How does a small helical binder grip a surface that is part oily and part polar? On this Hpt domain protein from Micrococcaceae, hydrophobic side chains that favor burial lie beside amides and an acidic loop that need water or hydrogen-bond partners.

Target: MRATTAPLHTLVSTCPGGNSPSTGAHGSSSRPLLDPAVLDKLRADLDDYEEVWRVFVRNFIAALPLKTDRLRLAMTTGDLTGAIDALLSIKTASQQVGAERLAALAGDLELAVREATRDRDPSGVLPWLAAEHLPRILQRAGQTCYILESHLKKTP

Starting binder: MTFKEEFDYKADALREYKRNGGSSEKSREEIKKLLTDLLDLAQDEGSTDAFREVLKVVKEIKQ

A model of the two together, with the target as the first chain:
């Protein structure tokens, strides 16, 4: 009789070193890590206000570790409302900069959280969902920041 | 001030700068500040609709 339950550790990284491209990603989401057309359109829409574009992208990069840490904390403590709010924040912010893979991962986890907590206590399931999903979200967040920083360096 | 109140106030301010023909350096700096604030407000709220509204206002002031 084995009733071993391993409590989930908090995931450690706020913005992991994203020097490695995604592996195995083509089969799961089909979404790109970054859709450069989104950033190009945003930059064009802000035409005369280039500095606004740069500050917006810079603020996203700076905020992303805080957003993912809030998500990690909410999930590891069973805070359902906090987890949903953090996921929606990550998803919408990622979409606004064209980080389509990160946005998709946040959406997938949001759906999994809502489904898993429909009939169950959040404190019983959210830590397990965090262990399953957060490592990939953190990896993509780091990769996204790395690529976005390279776009900030491509000035005309 | 609620998100909607602050957002609407700043969006209206942005439209007023454009309506008053503000191409001056002072107006341009105020427009940059308002745009930055509005984009950050929309992102912090997680409001796709608010984000789209900011870009719509930018298009209006570029005419």
């Amino acid at each position: 009789m084995r009733a071993t339950t391993a409590p989930l550790h908090t995931l450690v990284s706020t913005c992991p070193g994203g020097n490695s491209p995604s592996t195995g990603a083509h089969g799961s989401s089909s979404r790109p890590l970054l859709d450069p057309a989104v950033l190009d359109k945003l930059r064009a829409d802000l035409d005369d206000y280039e500095e606004v574009w740069r500050v917006f992208v810079r603020n996203f990069i700076a905020a992303l570790p805080l957003k993912t840490d809030r998500l990690r904390l909410a999930m590891t403590t069973g805070d359902l409302t906090g987890a949903i709010d953090a996921l929606l924040s990550i998803k919408t912010a990622s979409q606004q900069v064209g980080a389509e893979r990160l946005a998709a991962l946040a959406g997938d986890l949001e759906l999994a959280v809502r489904e898993a907590t429909r009939d169950r206590d959040p404190s019983g399931v959210l830590p397990w969902l965090a262990a399953e999903h957060l490592p990939r979200i953190l990896q993509r967040a780091g990769q996204t920041c790395y690529i976005l920083e390279s776009h900030l360096k491509k000035t005309p | 001030m609620t998100f909607k109140e602050e957002f609407d106030y700043k969006a209206d301010a942005l439209r007023e700068y454009k309506r008053n023909g503000g191409s001056s350096e002072k107006s341009r700096e105020e427009i940059k500040k308002l745009l930055t604030d509005l984009l950050d407000l929309a992102q912090d709220e997680g409001s796709t609709d608010a984000f789209r509204e900011v870009l719509k206002v930018v298009k209006e002031i570029k005419q």

Every structure and outcome here is computed, and none rests on a binding measurement. Each step modifies the best design so far, initially the starting binder, and is compared with it.

## Step 1: positions 35 and 51

Q: Is L35->E with F51->D an improvement or a regression?

A: A large predicted regression. The binder's L35 (helix 2) rests against target Y49 and V52, and its F51 (helix 3) against target L42, F56 and Q96. The variant has no reliable pose, plausibly because burying carboxylates is costly.

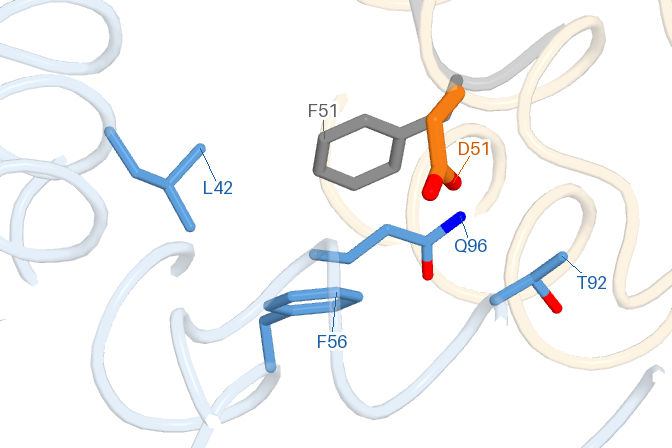
F51->D, laid onto the earlier pose near target L42, F56 and Q96, with the old side chain gray, the new orange and target residues blue. Each close-up shows one of several predicted models, with close polar atoms joined by dashes; a bond that most other predictions lack is treated as absent in the text.

## Step 2: positions 35 and 40

Q: How would affinity compare with L35->Q and D40->S?

A: It is predicted to be much lower. Glutamine makes a hydrophobic contact polar, while serine shortens the helix 2 side chain that hydrogen-bonds to target N59. Either could matter, and the binder cannot be placed with confidence.

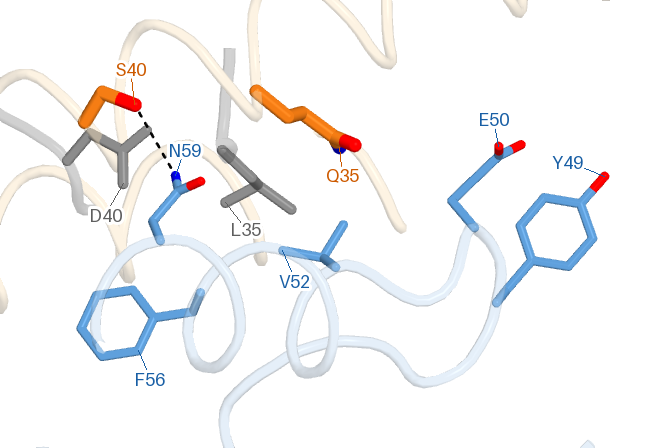
L35->Q and D40->S near target Y49, V52 and N59.

## Step 3: positions 42 and 61

Q: Is binding impaired by A42->L and I61->V?

A: Yes, in the prediction. The binder's new leucine (helix 2) packs and makes a backbone hydrogen bond with target Q96, while position 61 (helix 3) still only grazes target Y49. Despite gains at target A44 and D45, binder Q43 loses its Q96 hydrogen bond and F51 leaves target L42, which may explain the decline.

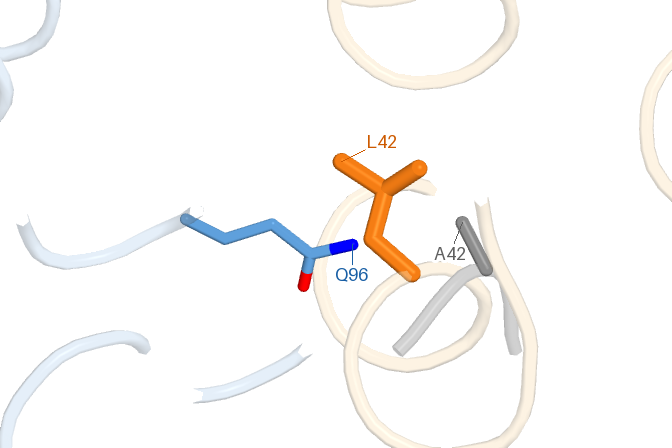
A42->L beside target Q96.

## Step 4: positions 35 and 62

Q: Should L35->W and K62->H be kept?

A: No; they seem to undermine predicted binding severely. Binder K62 (helix 3) only skims target A44, D45 and D47, so crowding by tryptophan at 35 is a tempting explanation. Without a trustworthy pose, it remains a guess.

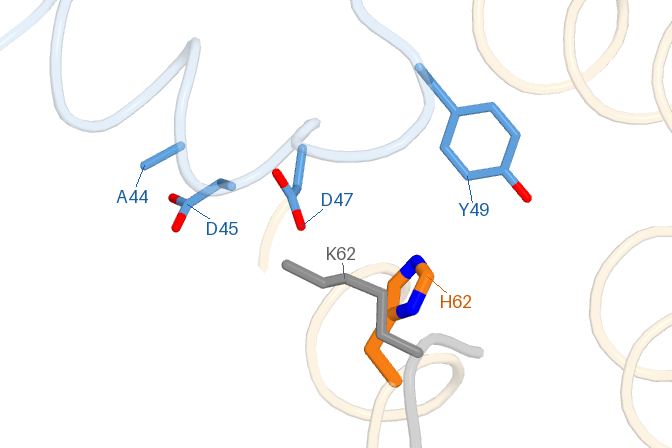
K62->H, laid onto the earlier pose near target A44, D45 and D47.

## Step 5: positions 28 and 36

Q: Does R28->H with T36->Y mark an advance or a setback?

A: A large predicted setback. On binder helix 2, R28 hydrogen-bonds to the target's D48 backbone and T36 touches target V55. Histidine has less reach and tyrosine needs more room, but no dependable pose emerges to test either idea.

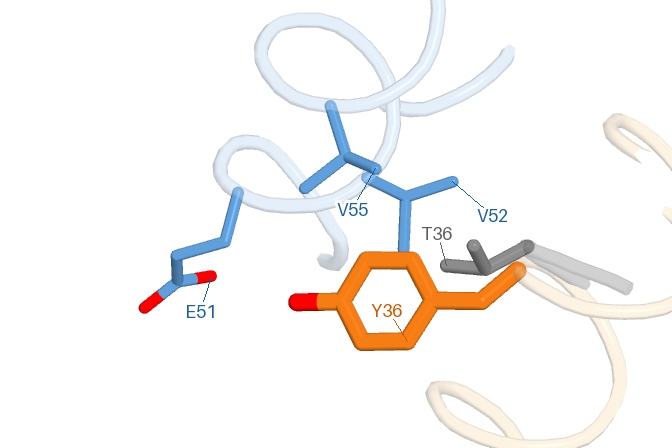
T36->Y near target E51, V52 and V55.

## Step 6: positions 51 and 62

Q: Imagine a version with F51->E and K62->R. How does it compare?

A: Its expected affinity is far lower. Arginine gains a salt bridge to target D45 and backbone hydrogen bonds to A44 and D45. But glutamate gives up the ring's packing, the pose shifts, and binder Q43 leaves target F56 and A93. The new polar contacts apparently cannot compensate.

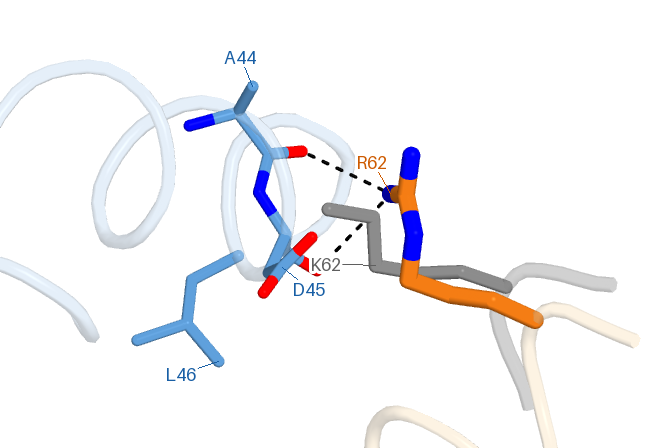
K62->R near target A44, D45 and L46, with the old binder laid onto the new pose.

## Step 7: positions 32 and 43

Q: Do K32->F and Q43->F harm binding?

A: Yes, greatly, as modelled. On binder helix 2, K32 lies along target Y49 and V52, while Q43 meets target F56, A93 and Q96. Rigid rings may fit poorly where these flexible chains sit, though the variant's placement is too uncertain to tell.

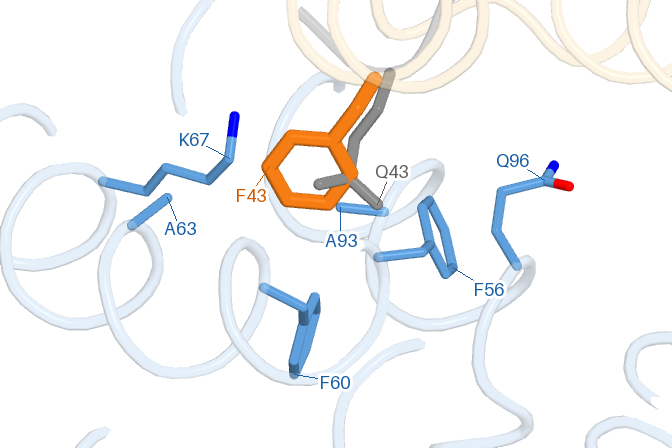
Q43->F near target F56, F60, A93 and Q96.

## Step 8: positions 42 and 43

Q: Are A42->T and Q43->F worth adopting?

A: No; predicted binding weakens. The binder's threonine hydrogen-bonds to target Q96, taking over from Q43. The phenylalanine retains the glutamine's neighbors and adds target F60. These plausible contacts do not explain the loss.

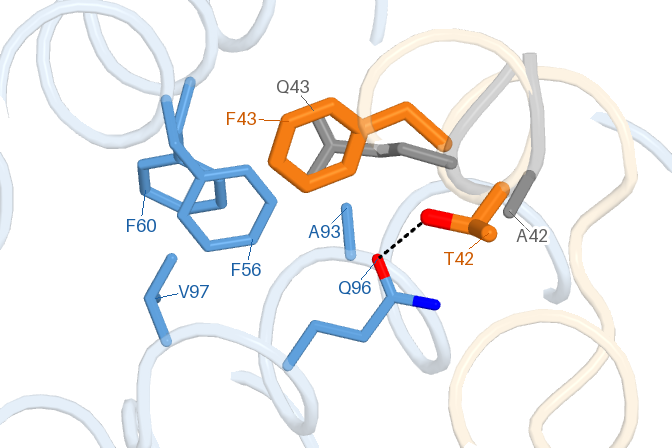
Q43->F and A42->T near target F56, F60, A93 and Q96.

## Step 9: positions 43 and 58

Q: Is Q43->M with V58->A an improvement or a regression?

A: A predicted improvement, and both substitutions carry forward. Methionine gives up target Q96 but nestles among F56, N59, F60 and A93, where a flexible nonpolar chain may fit well. On helix 3, alanine relinquishes valine's packing against target L46, while binder K59 and K62 engage target D45 and A44. Neither substitution can be credited alone.

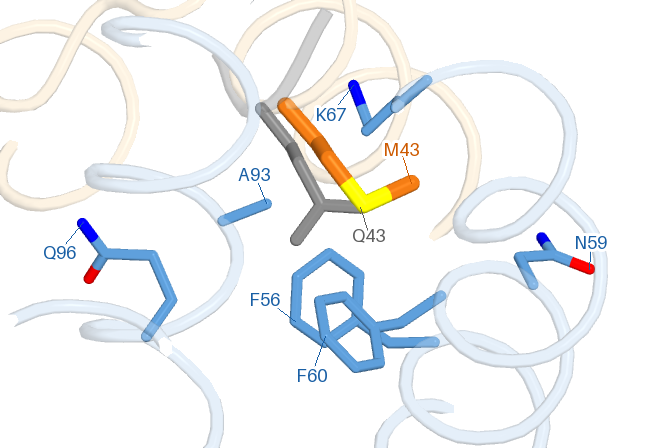
Q43->M among target F56, N59, F60 and A93.

## Step 10: positions 35 and 58

Q: How would affinity compare with L35->I and A58->Y?

A: It is computed to be much lower. Tyrosine reaches target L46, Y49 and the D48 backbone. However, isoleucine loses leucine's close fit to target Y49 and V52, and binder L55 leaves target L42. Shape may matter at 35, or tyrosine may push the helices out of place.

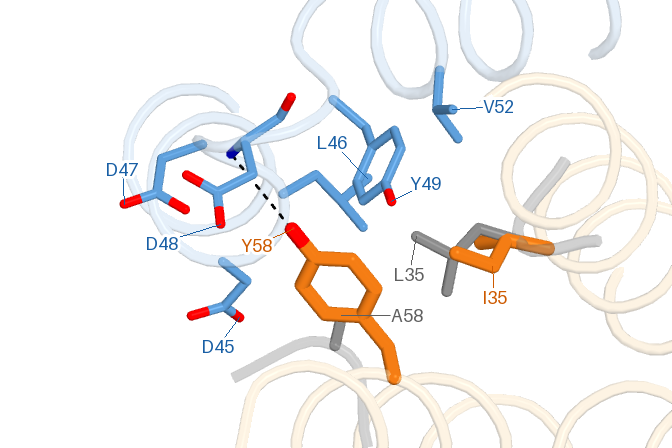
A58->Y and L35->I near target L46, D48, Y49 and V52.

## Step 11: positions 46 and 51

Q: Is binding impaired by G46->V and F51->I?

A: Yes, heavily, in the prediction. Binder loop position 46 only brushes target T92 either way. Isoleucine keeps target F56 and Q96 but misses L42, and binder D44's new salt bridge to target K67 brings no rescue. The smaller side chain may underfill the site, or the loop may need glycine's flexibility.

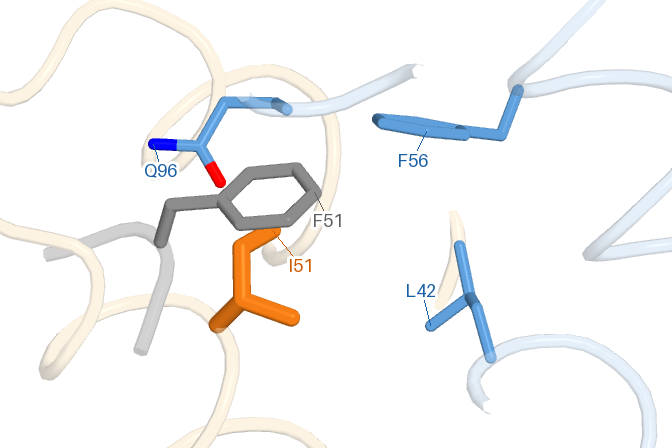
F51->I near target L42, F56 and Q96.

## Step 12: positions 48 and 51

Q: Should T48->Y and F51->L be kept?

A: No; predicted binding drops sharply. On binder helix 3, tyrosine turns a glancing contact with target Q96 into a firm one. Leucine, though, loses target L42 and F56 and holds only Q96, suggesting that hydrophobicity alone is insufficient at 51.

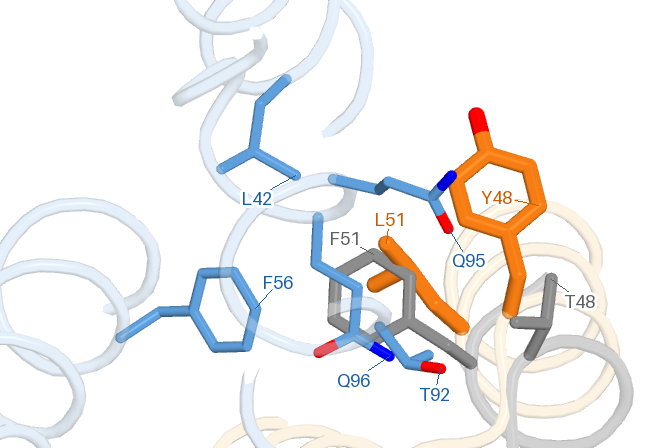
F51->L and T48->Y near target L42, F56 and Q96.

## Step 13: positions 61 and 62

Q: Does I61->L with K62->Q mark an advance or a setback?

A: A predicted advance, so both join the best design so far. Leucine preserves the contact with target Y49. Glutamine trades lysine's hydrogen bond to the target's A44 backbone for bonds to the backbone of D45, D47 and D48, and also meets Y49. An amide, both donor and acceptor, plausibly suits this loop, though leucine may contribute.

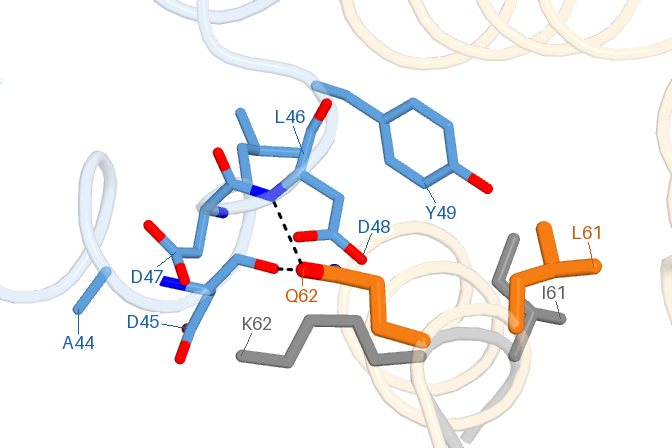
K62->Q and I61->L beside target D45, D47, D48 and Y49.

## Step 14: positions 40 and 62

Q: Imagine a version with D40->Y and Q62->S. How does it compare?

A: Predicted affinity is roughly unchanged, and neither is retained. Tyrosine touches target N59 without aspartate's hydrogen bond, while serine touches target D48 without glutamine's backbone bonds. Those bonds may be dispensable, or the substitutions may offset each other.

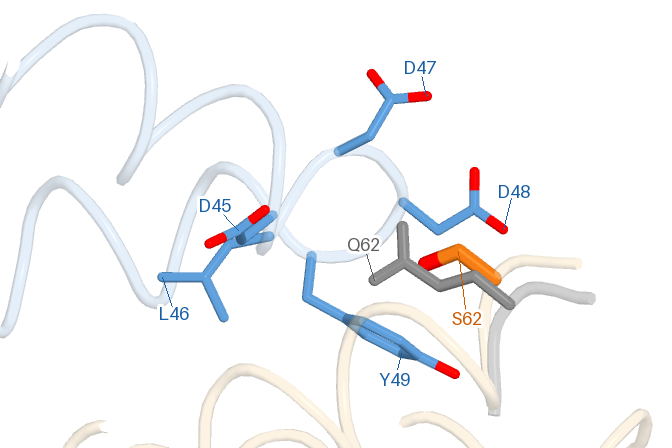
Q62->S beside target D45, D47, D48 and Y49.

## Step 15: positions 28 and 51

Q: Do R28->H and F51->H harm binding?

A: Yes, greatly, as modelled. Binder H28 keeps the bond to the target's D48 backbone. H51 stays on target F56 but abandons L42 and Q96 to hydrogen-bond with N59, which binder D40 releases. The polar ring seems the likelier cause.

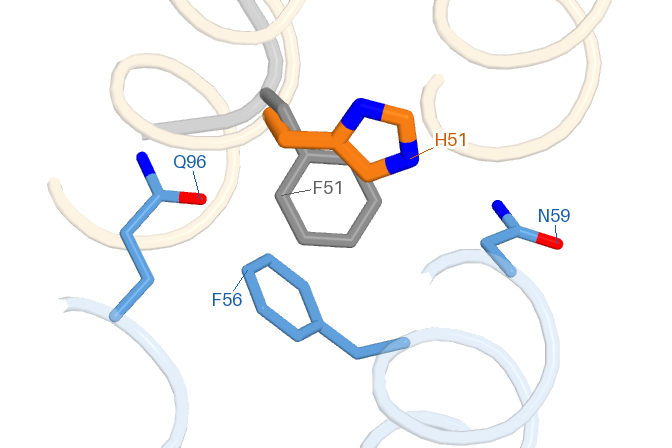
F51->H near target F56, N59 and Q96, with the old binder laid onto the new pose.

## Step 16: positions 48 and 59

Q: Are T48->M and K59->R worth adopting?

A: Yes; they seem to boost predicted binding and are kept. Methionine settles against target T92 and Q96, which threonine hardly reaches. On helix 3, arginine adds a salt bridge to target D45 while remaining, like lysine, near the positive target K41. Either gain could be responsible.

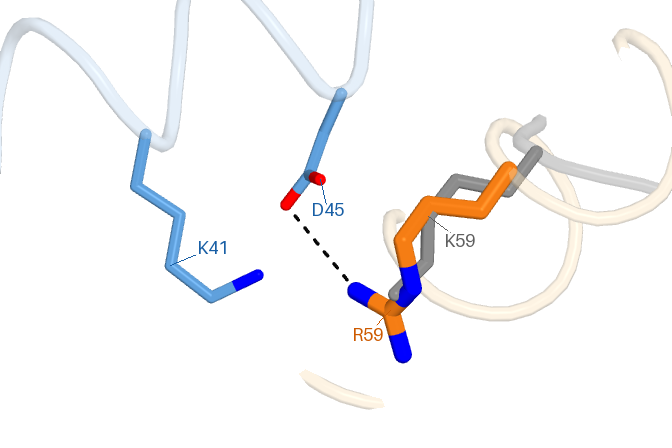
K59->R beside target K41 and D45.

## What the target wants

The overall best design comes from step 16 and is predicted to bind far better than the start. It carries Q43->M, T48->M, V58->A, K59->R, I61->L and K62->Q.

Final binder: MTFKEEFDYKADALREYKRNGGSSEKSREEIKKLLTDLLDLAMDEGSMDAFREVLKVARELQQ

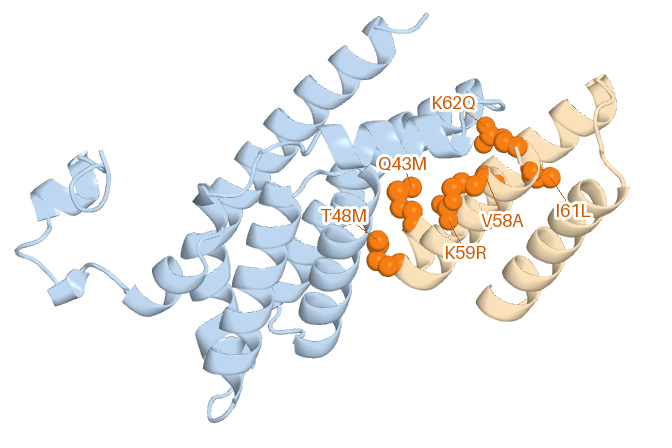
The final complex, with the target pale blue, the binder pale orange and changed side chains as orange spheres.

Because substitutions come in pairs, preferences at single positions are inferences. The predictions favor a hydrophobic center: binder F51 across target L42, F56 and Q96, and binder L35 against target Y49 and V52. Binder I31, K32, T36, L39 and L55 supply the surrounding packing. Methionine is favored at 43, by target F56 and F60, and at 48, by target T92 and Q96.

At the polar rim, the predictions favor binder R59 paired with target D45, and R28 and Q62 reaching the loop backbone. The hydrogen bonds of binder D40 and Q62 appear negotiable.

They disfavor replacing L35 or F51, even with other hydrophobic residues, and variants with new aromatic rings at 32, 36, 43, 48 or 58 also fare worse. Above all, they argue against trading central packing for extra contacts at the rim.